# Mutating a minibinder against the LexA repressor

The binder covers a largely nonpolar surface of the LexA repressor from Chloroflexota, made up of the C-terminal strand, neighboring strands, a long loop and part of a helix near the N-terminus.

Target sequence: MALSTRQKHILAFIREFIIDNGYPPSIREIGEAADISSTSVVNYNLKALEKKGLIARDRTVSRGIRLPDLIPRLPDISAGLMRIPLLGRIAAGEPIPVPDTDFSLFDGETIELAQGIFPDQEGMYALQVRGDSMIDALVNDGDIVVMKHQQHANNGDMVAAWIKDKEETTLKHFYLENDTVRLQPANPRMQPIFIPAVNVEIQGKVVMVIRQL

Starting binder, 92 residues: SDDDKDERYYVIRVYLYDKENDKFKGINLEPVKLEKGKKYAYFVHLPSLGPDAEFDIKIKVDKKGNVKVKVKIKSKRYKVVKVEAVYVKENQ

The two are predicted to dock like this:
């Protein structure tokens, strides 16, 4: 049996309240949100939601409503900050300055990220965009591009790619279609580039772009 | 100068509703150092969430140090359902 409009409203309110507050709403708060003055009517609708498995209730406590599919908690990120190397600049027509050595040996400028933002943090570095030459990736002058050093890519990855025939670096979404790579611009006004896979070198995967406005 | 002060960073945590999978997802965005009475604006693109996963982030810190964050996402797949600023201790 489908949910009534009132039951949909109640469920949505419970979900939003738990997300916002970290604890469930009381019966009174549900009534106020749904414009229901009778606690008997609120409880009738909660029973209907419970029978459908959309909520669970512990009637022995004041705020005993639970959502079985409650959003998973993120790991505690108060464990600190991590630093990644800021290796220089990225501009069209130049190779990316990617070191061949272990990043732990570098003593240059860094930027900070929270620990645990990315599941695999090895090989990460940052570049600052110089000029407007990367507009096909919707990346502006002064942006910070966070990279993961790797020479392979999955379909859909945003990559820094060296195009051997053009001697040009570009930031694009990567797709391998047979023996041809399609480099798809993020900018919808730009056409994709089709290049034989042997003529494309992946220099890194873009994992984040940061712009302070 | 803050040579003798503990630095305090906030991570912007965004809770998203994934319309394709009918599930919620939580993500952590960039760390920011926030000062009382200041405003901040950031743009973040996370390609791992899709080519249109672009976030516009606005932060206001009142005179008492209370932090308010607004996040908009340009995505057909995700809806922002909650945002919070979570601070990170220097020596965790």
């Amino acid at each position: 049996m489908a949910l009534s409009t009132r039951q949909k409203h109640i469920l949505a309110f419970i979900r939003e309240f738990i997300i916002d507050n970290g604890y469930p709403p009381s019966i009174r708060e549900i009534g106020e949100a749904a414009d229901i003055s009778s606690t008997s009517v609120v409880n009738y609708n909660l029973k209907a939601l419970e029978k459908k498995g959309l909520i669970a209730r512990d009637r022995t406590v004041s705020r005993g409503i639970r959502l079985p599919d409650l959003i998973p908690r993120l790991p505690d990120i108060s464990a600190g900050l991590m630093r990644i190397p800021l290796l220089g600049r990225i501009a069209a027509g130049e190779p990316i300055p990617v070191p061949d050595t272990d990043f732990s040996l570098f003593d240059g400028e860094t930027i900070e990220l929270a620990q645990g933002i990315f599941p695999d943090q090895e090989g990460m570095y940052a570049l600052q965009v110089r000029g407007d030459s990367m507009i096909d990736a919707l990346v502006n002058d002064g942006d910070i591009v966070v990279m993961k050093h790797q020479q392979h890519a999955n379909n859909g990855d945003m990559v820094a790619a060296w195009i051997k025939d053009k001697e040009e670096t570009t930031l694009k979404h990567f797709y391998l279609e047979n023996d041809t790579v399609r480099l798809q611009p993020a900018n919808p006004r730009m056409q994709p580039i089709f290049i034989p896979a042997v003529n494309v070198e992946i220099q890194g995967k873009v994992v984040m772009v940061i712009r302070q406005l | 100068s803050d040579d003798d002060k503990d630095e305090r960073y906030y991570v912007i945590r965004v809770y998203l509703y994934d319309k394709e999978n009918d599930k919620f997802k939580g993500i952590n965005l960039e760390p920011v150092k926030l000062e009382k009475g200041k405003k901040y604006a950031y743009f973040v693109h996370l390609p791992s969430l899709g080519p249109d996963a672009e976030f516009d982030i606005k932060i206001k810190v009142d005179k008492k140090g209370n932090v308010k964050v607004k996040v908009k996402i340009k995505s057909k797949r995700y809806k922002v359902v909650k945002v919070e600023a979570v601070y990170v201790k220097e020596n965790q």

All structures and outcomes here are computed predictions, not laboratory measurements. Each design is compared with the reference, the best design so far, which is initially the starting binder. Mutations come in pairs, so their individual effects can only be inferred.

## V11Y + L46Q

V11Y + L46Q ranks worse than the starting binder. Binder Tyr11 keeps valine's contacts with target Ile77 and Ala114, but Gln46 only grazes Met208, against which leucine packs. A polar amide may suit that greasy spot poorly, although the bulkier tyrosine could also contribute.

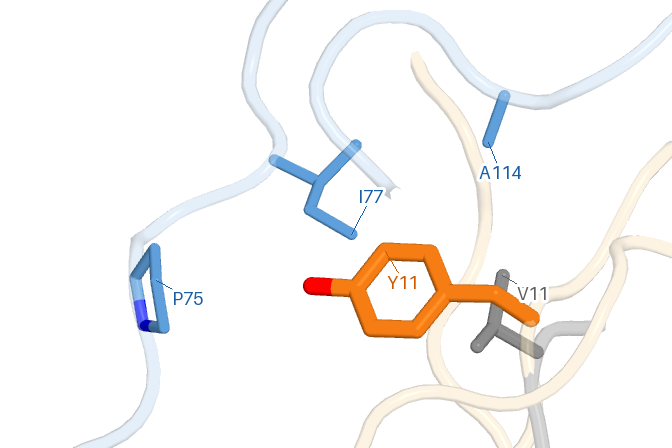
V11Y near target Pro75, Ile77 and Ala114, with the old side chain gray, the new one orange and target residues blue. Throughout, dashed lines are the polar contacts of just the one model drawn; a bond that most other predictions lack is treated as absent in the text.

## Y42L + V86L

Y42L + V86L is predicted to be tolerated, ranking about level with the reference, which stays in place. Binder Leu42 still rests on target Gln212, and Leu86 on Ile77. The aromatic ring at position 42 therefore seems dispensable.

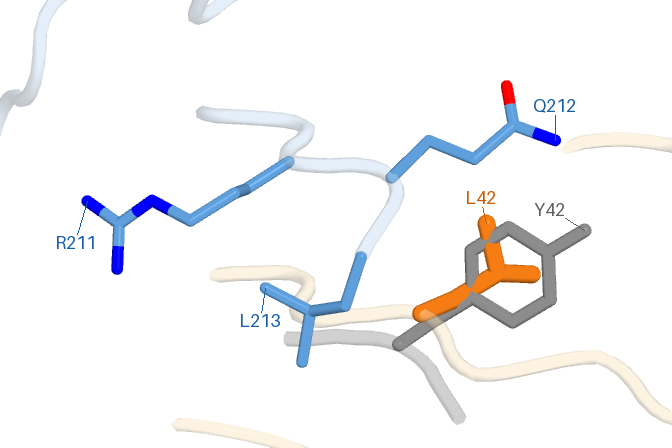
Y42L beside target Arg211, Gln212 and Leu213.

## K82N + V88S

K82N + V88S leaves the ranking essentially unchanged and is not adopted. Binder position 82 has no persistent target contact as lysine or asparagine. Ser88 largely gives up valine's packing on target Gly80 and Leu81, suggesting that this loop contact matters little.

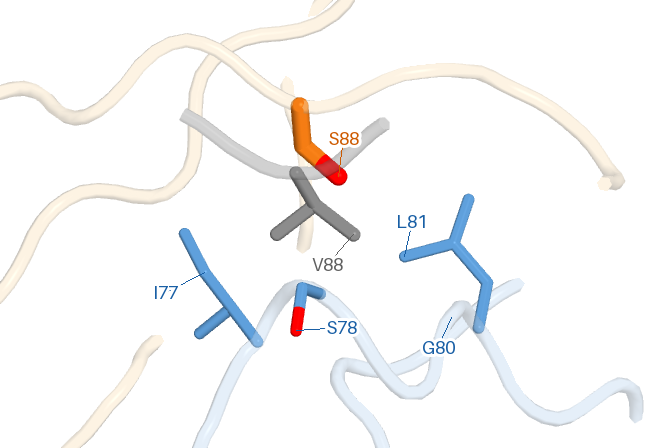
V88S with target Ile77, Ser78, Gly80 and Leu81.

## Y15K + L29K

Y15K + L29K is predicted to be severely damaging. In the reference, binder Tyr15 packs against target Ile71 and Leu29 just brushes Ile117. The mutant cannot be placed reliably, so its contacts are unknown. Two new charges facing nonpolar residues are a plausible cause, as is disruption of the binder's own strands.

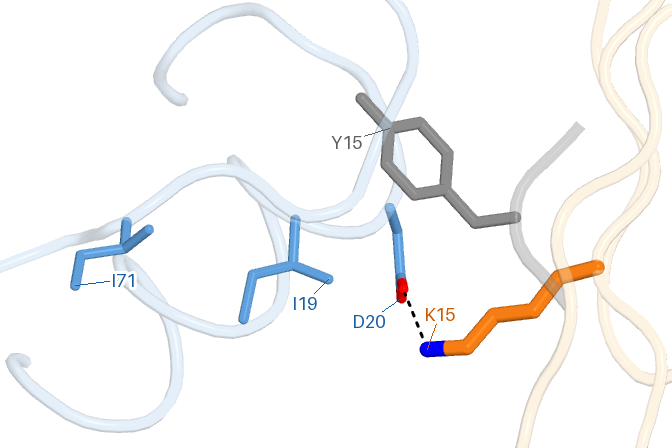
Y15K near target Ile19, Asp20 and Ile71.

## F24K + Y42Q

F24K + Y42Q underperforms in silico, and its placement on the target is also uncertain. The reference lays binder Phe24 against target Arg15, Ile19 and Ile71, where lysine would trade a ring for a charge beside an arginine. That is a likely liability, though tolerance of leucine at position 42 does not clear glutamine.

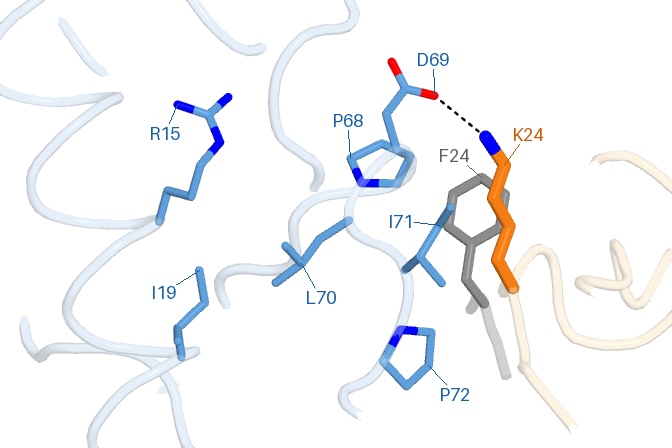
F24K among target Arg15, Ile19, Leu70, Ile71 and Pro72.

## A41F + V44W

A41F + V44W ranks far worse. Both positions lie in the binder's third strand, which pairs with the target's C-terminal strand: Ala41 forms a backbone hydrogen bond with target Leu213, and Val44 touches Met208. No dependable binding mode emerges for the mutant, perhaps because large rings obstruct this close pairing.

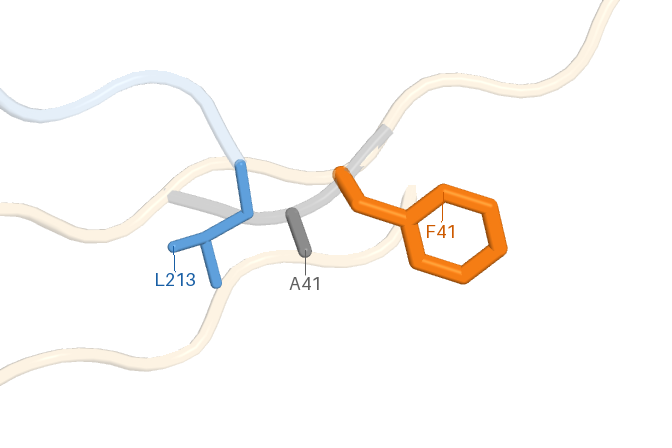
A41F next to target Leu213.

## V11I + L46I

V11I + L46I outperforms the starting binder in silico and becomes the reference. The binder shifts, and its Ile11 leaves target Ile77 for Ala79, Gly80 and Leu81 while keeping Ala114. Ile46 stays on Met208, and binder Arg13 gains a hydrogen bond to the Ile77 backbone. These modest aliphatic changes may seat the binder more snugly.

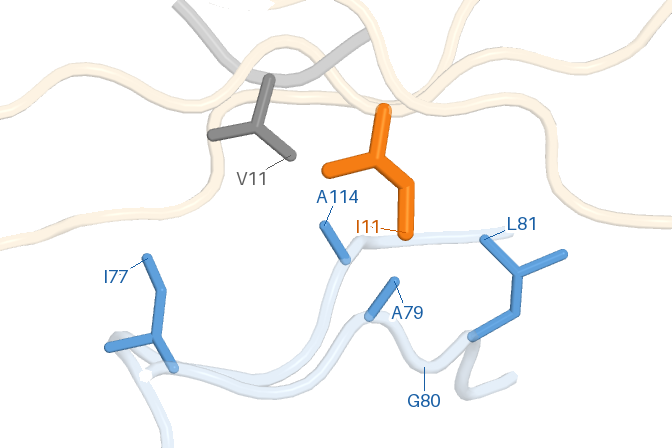
V11I with target Ile77, Ala79, Gly80, Leu81 and Ala114.

## N28Y + I46V

N28Y + I46V ranks worse than the new reference. Binder Asn28 hydrogen-bonds to the backbones of target Ser78 and Gln115. With tyrosine, the binder moves, and the ring instead meets Leu74, Pro75, Ile77 and Ile117, with a hydrogen bond to the Pro75 backbone. Val46 loses Met208, as Gln46 largely did, so position 46 may need both length and nonpolar character.

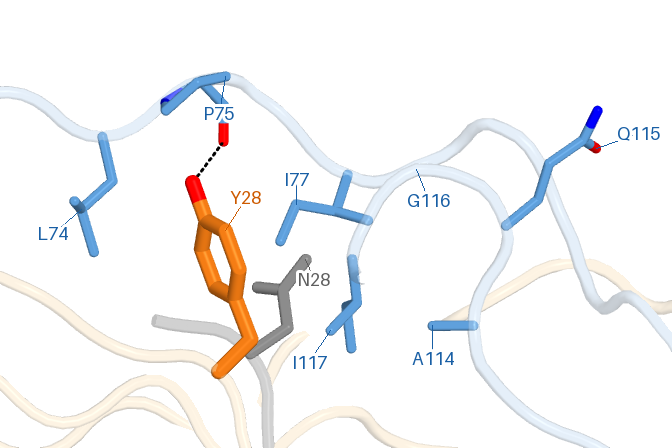
N28Y near target Leu74, Pro75, Ile77, Gln115 and Ile117.

## D22K + H45W

D22K + H45W is predicted to be advantageous, and both mutations are carried forward. Binder Lys22 forms a salt bridge with target Glu16, replacing aspartate's bridge with Arg15. Trp45 keeps histidine's backbone hydrogen bond and packing with target Val209 and also reaches Leu138, Met158 and His173. The broad indole plausibly covers more of this patch, though the charge reversal may share the credit.

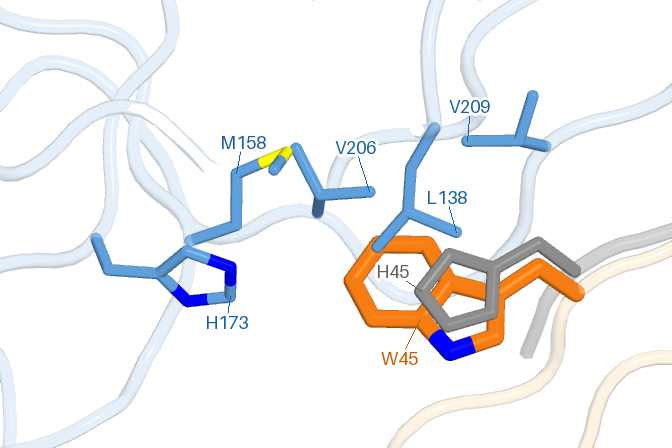
H45W against target Leu138, Met158, His173, Val206 and Val209.

## R13M + F43Q

R13M + F43Q underperforms by a wide margin in silico. Binder Met13 still touches target Ile77 but lacks arginine's hydrogen bond to its backbone, and Asn28 loses its bond to target Ser78. Gln43 preserves the strand pairing with Arg211, adds a hydrogen bond to it and reaches Leu213. These gains apparently cannot offset losing the arginine, the ring, or both.

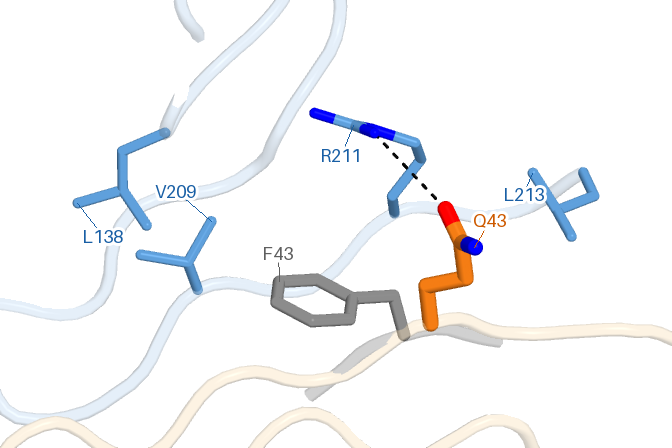
F43Q with target Leu138, Val209, Arg211 and Leu213.

## F24L + L29R

F24L + L29R is predicted to be strongly damaging. Binder Leu24 retains target Ile71 and Pro72 but loses phenylalanine's reach to Arg15 and Ile19 on the helix. Arg29 makes only glancing contact, near target Ala114, Ile117 and Ile210. Both a smaller residue at 24 and a charge in these nonpolar surroundings could be costly.

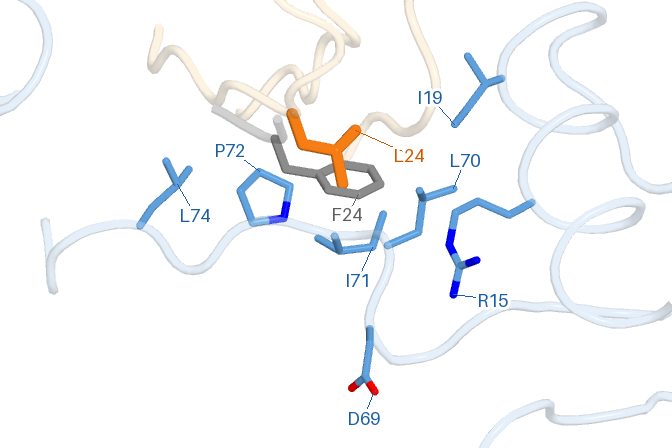
F24L near target Arg15, Ile19, Ile71, Pro72 and Leu74.

## G26P + P31Y

G26P + P31Y ranks better and supplies the next reference. Binder Pro26 packs against target Ile77, which glycine scarcely reaches. Tyr31 keeps Leu81 and Glu112 but gives up Leu113 and Ala114, while Trp45 gains target Val206. Proline's added nonpolar surface may help, but the contacts reveal no clear benefit from the tyrosine.

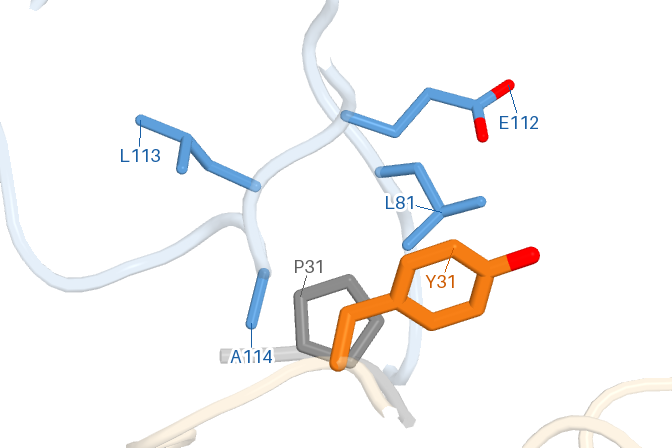
P31Y beside target Leu81, Glu112, Leu113 and Ala114.

## P47V + K82Y

P47V + K82Y ranks much worse. Binder Val47 loses proline's contact with target Val207, while Tyr82 finds a new one with Ile71. The binder shifts, separating its Tyr17 from target Glu16 and its Ile11 from Leu81. Proline may hold the loop in a useful shape, or the new ring may favor a poorer placement.

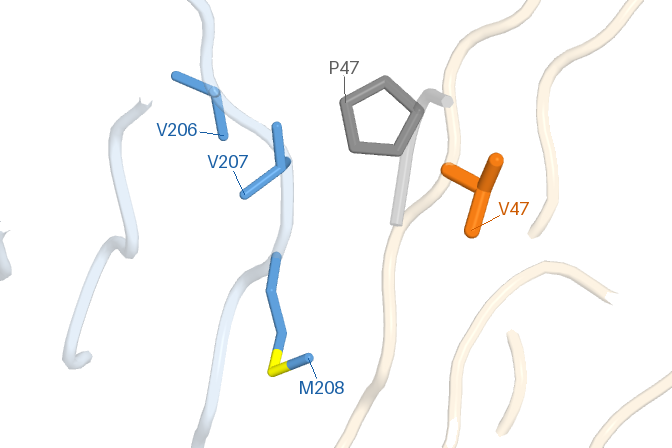
P47V near target Val206, Val207 and Met208.

## D52E + V81I

D52E + V81I underperforms the reference in silico. Neither acid at binder position 52 steadily engages the target. Binder Ile81 keeps target Ile71 but loses valine's contact with Ile19, and binder Tyr17 and Phe24 lose Glu16 and Arg15, respectively. The larger side chain may disturb the fit against the helix.

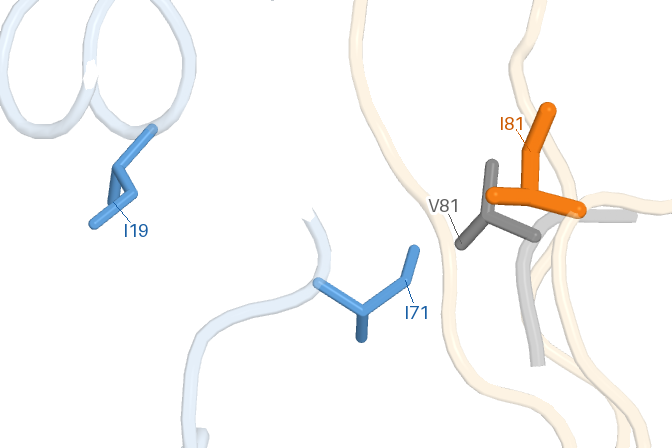
V81I with target Ile19 and Ile71.

## F43L + V81L

F43L + V81L is predicted to be damaging. Binder Leu43 maintains the backbone pairing with target Arg211 and adds Leu213, and Leu81 keeps valine's partners, Ile19 and Ile71. These local contacts do not explain the decline. Elsewhere, binder Trp45 loses target Leu138 and Val206, so the ring at 43 may help support it.

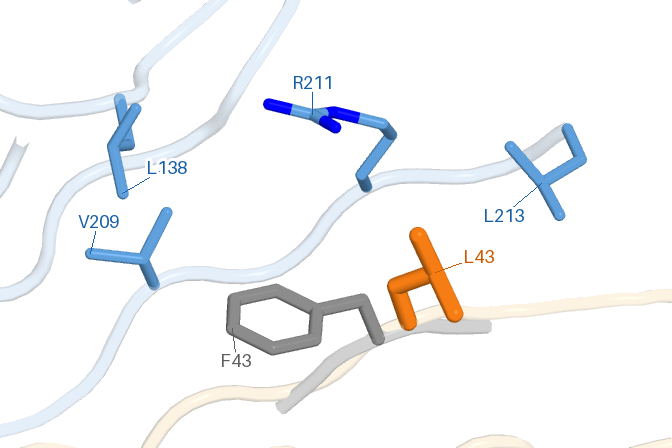
F43L among target Leu138, Val209, Arg211 and Leu213.

## F24M + N28F

F24M + N28F ranks far below the reference. Binder Met24 abandons phenylalanine's whole site and touches target Gly22 instead. Phe28 packs against Ala114 and Ile117, but its ring cannot make asparagine's hydrogen bonds to the Ser78 and Gln115 backbones. Binder Tyr17 and Lys19 also lose their polar links to the helix, and either mutation could be responsible.

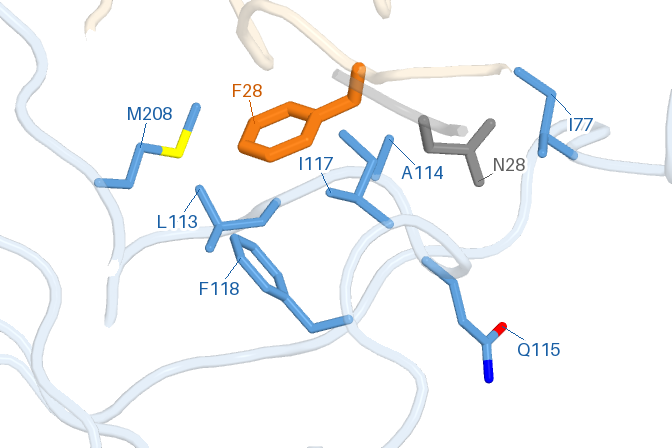
N28F near target Ile77, Ala114, Gln115, Ile117 and Phe118.

## The final design

The best design carries V11I + D22K + G26P + P31Y + H45W + L46I. It ranks far better than the starting binder, and its interface is predicted with confidence.

Final sequence: SDDDKDERYYIIRVYLYDKENKKFKPINLEYVKLEKGKKYAYFVWIPSLGPDAEFDIKIKVDKKGNVKVKVKIKSKRYKVVKVEAVYVKENQ

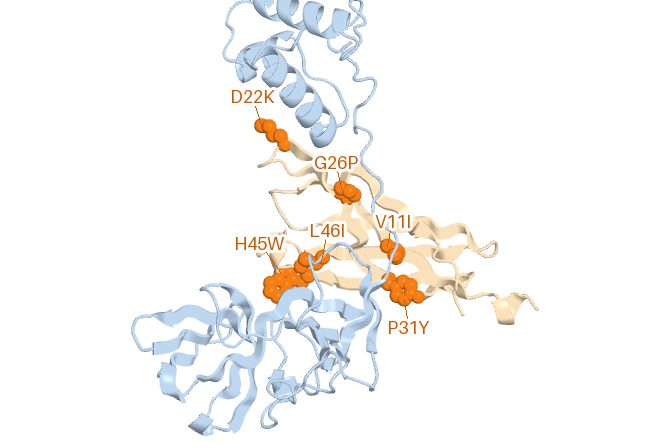
The final complex, with the target pale blue, the binder pale orange and the side chains that differ from the start as orange spheres.

## What the predictions favor

The predictions favor backbone pairing of binder residues 41 to 45 with target Val209, Arg211 and Leu213. Along that strand they prefer compact residues at 41 and 44, phenylalanine at 43 and tryptophan at 45, spread across target Leu138, Met158 and His173. In the following loop, Ile46 covers target Met208 and Pro47 meets Val207.

On the target's long loop, the favored binder residues are nonpolar Ile11 and Pro26, with Arg13 and Asn28 supplying hydrogen bonds to the backbone. Phe24 and the small Val81 span target Ile19 and Ile71, while Tyr17, Lys19 and Lys22 complement the helix's Glu16 and Asp20.

Changes to avoid, each seen only alongside another mutation, are replacing Phe24 or Phe43, putting rings at 28, 41 or 44, placing positive charge at 15 or 29, enlarging Val81, and making position 46 shorter or polar. Conversely, leucine at 42 or 86 and serine at 88 appear to be tolerated.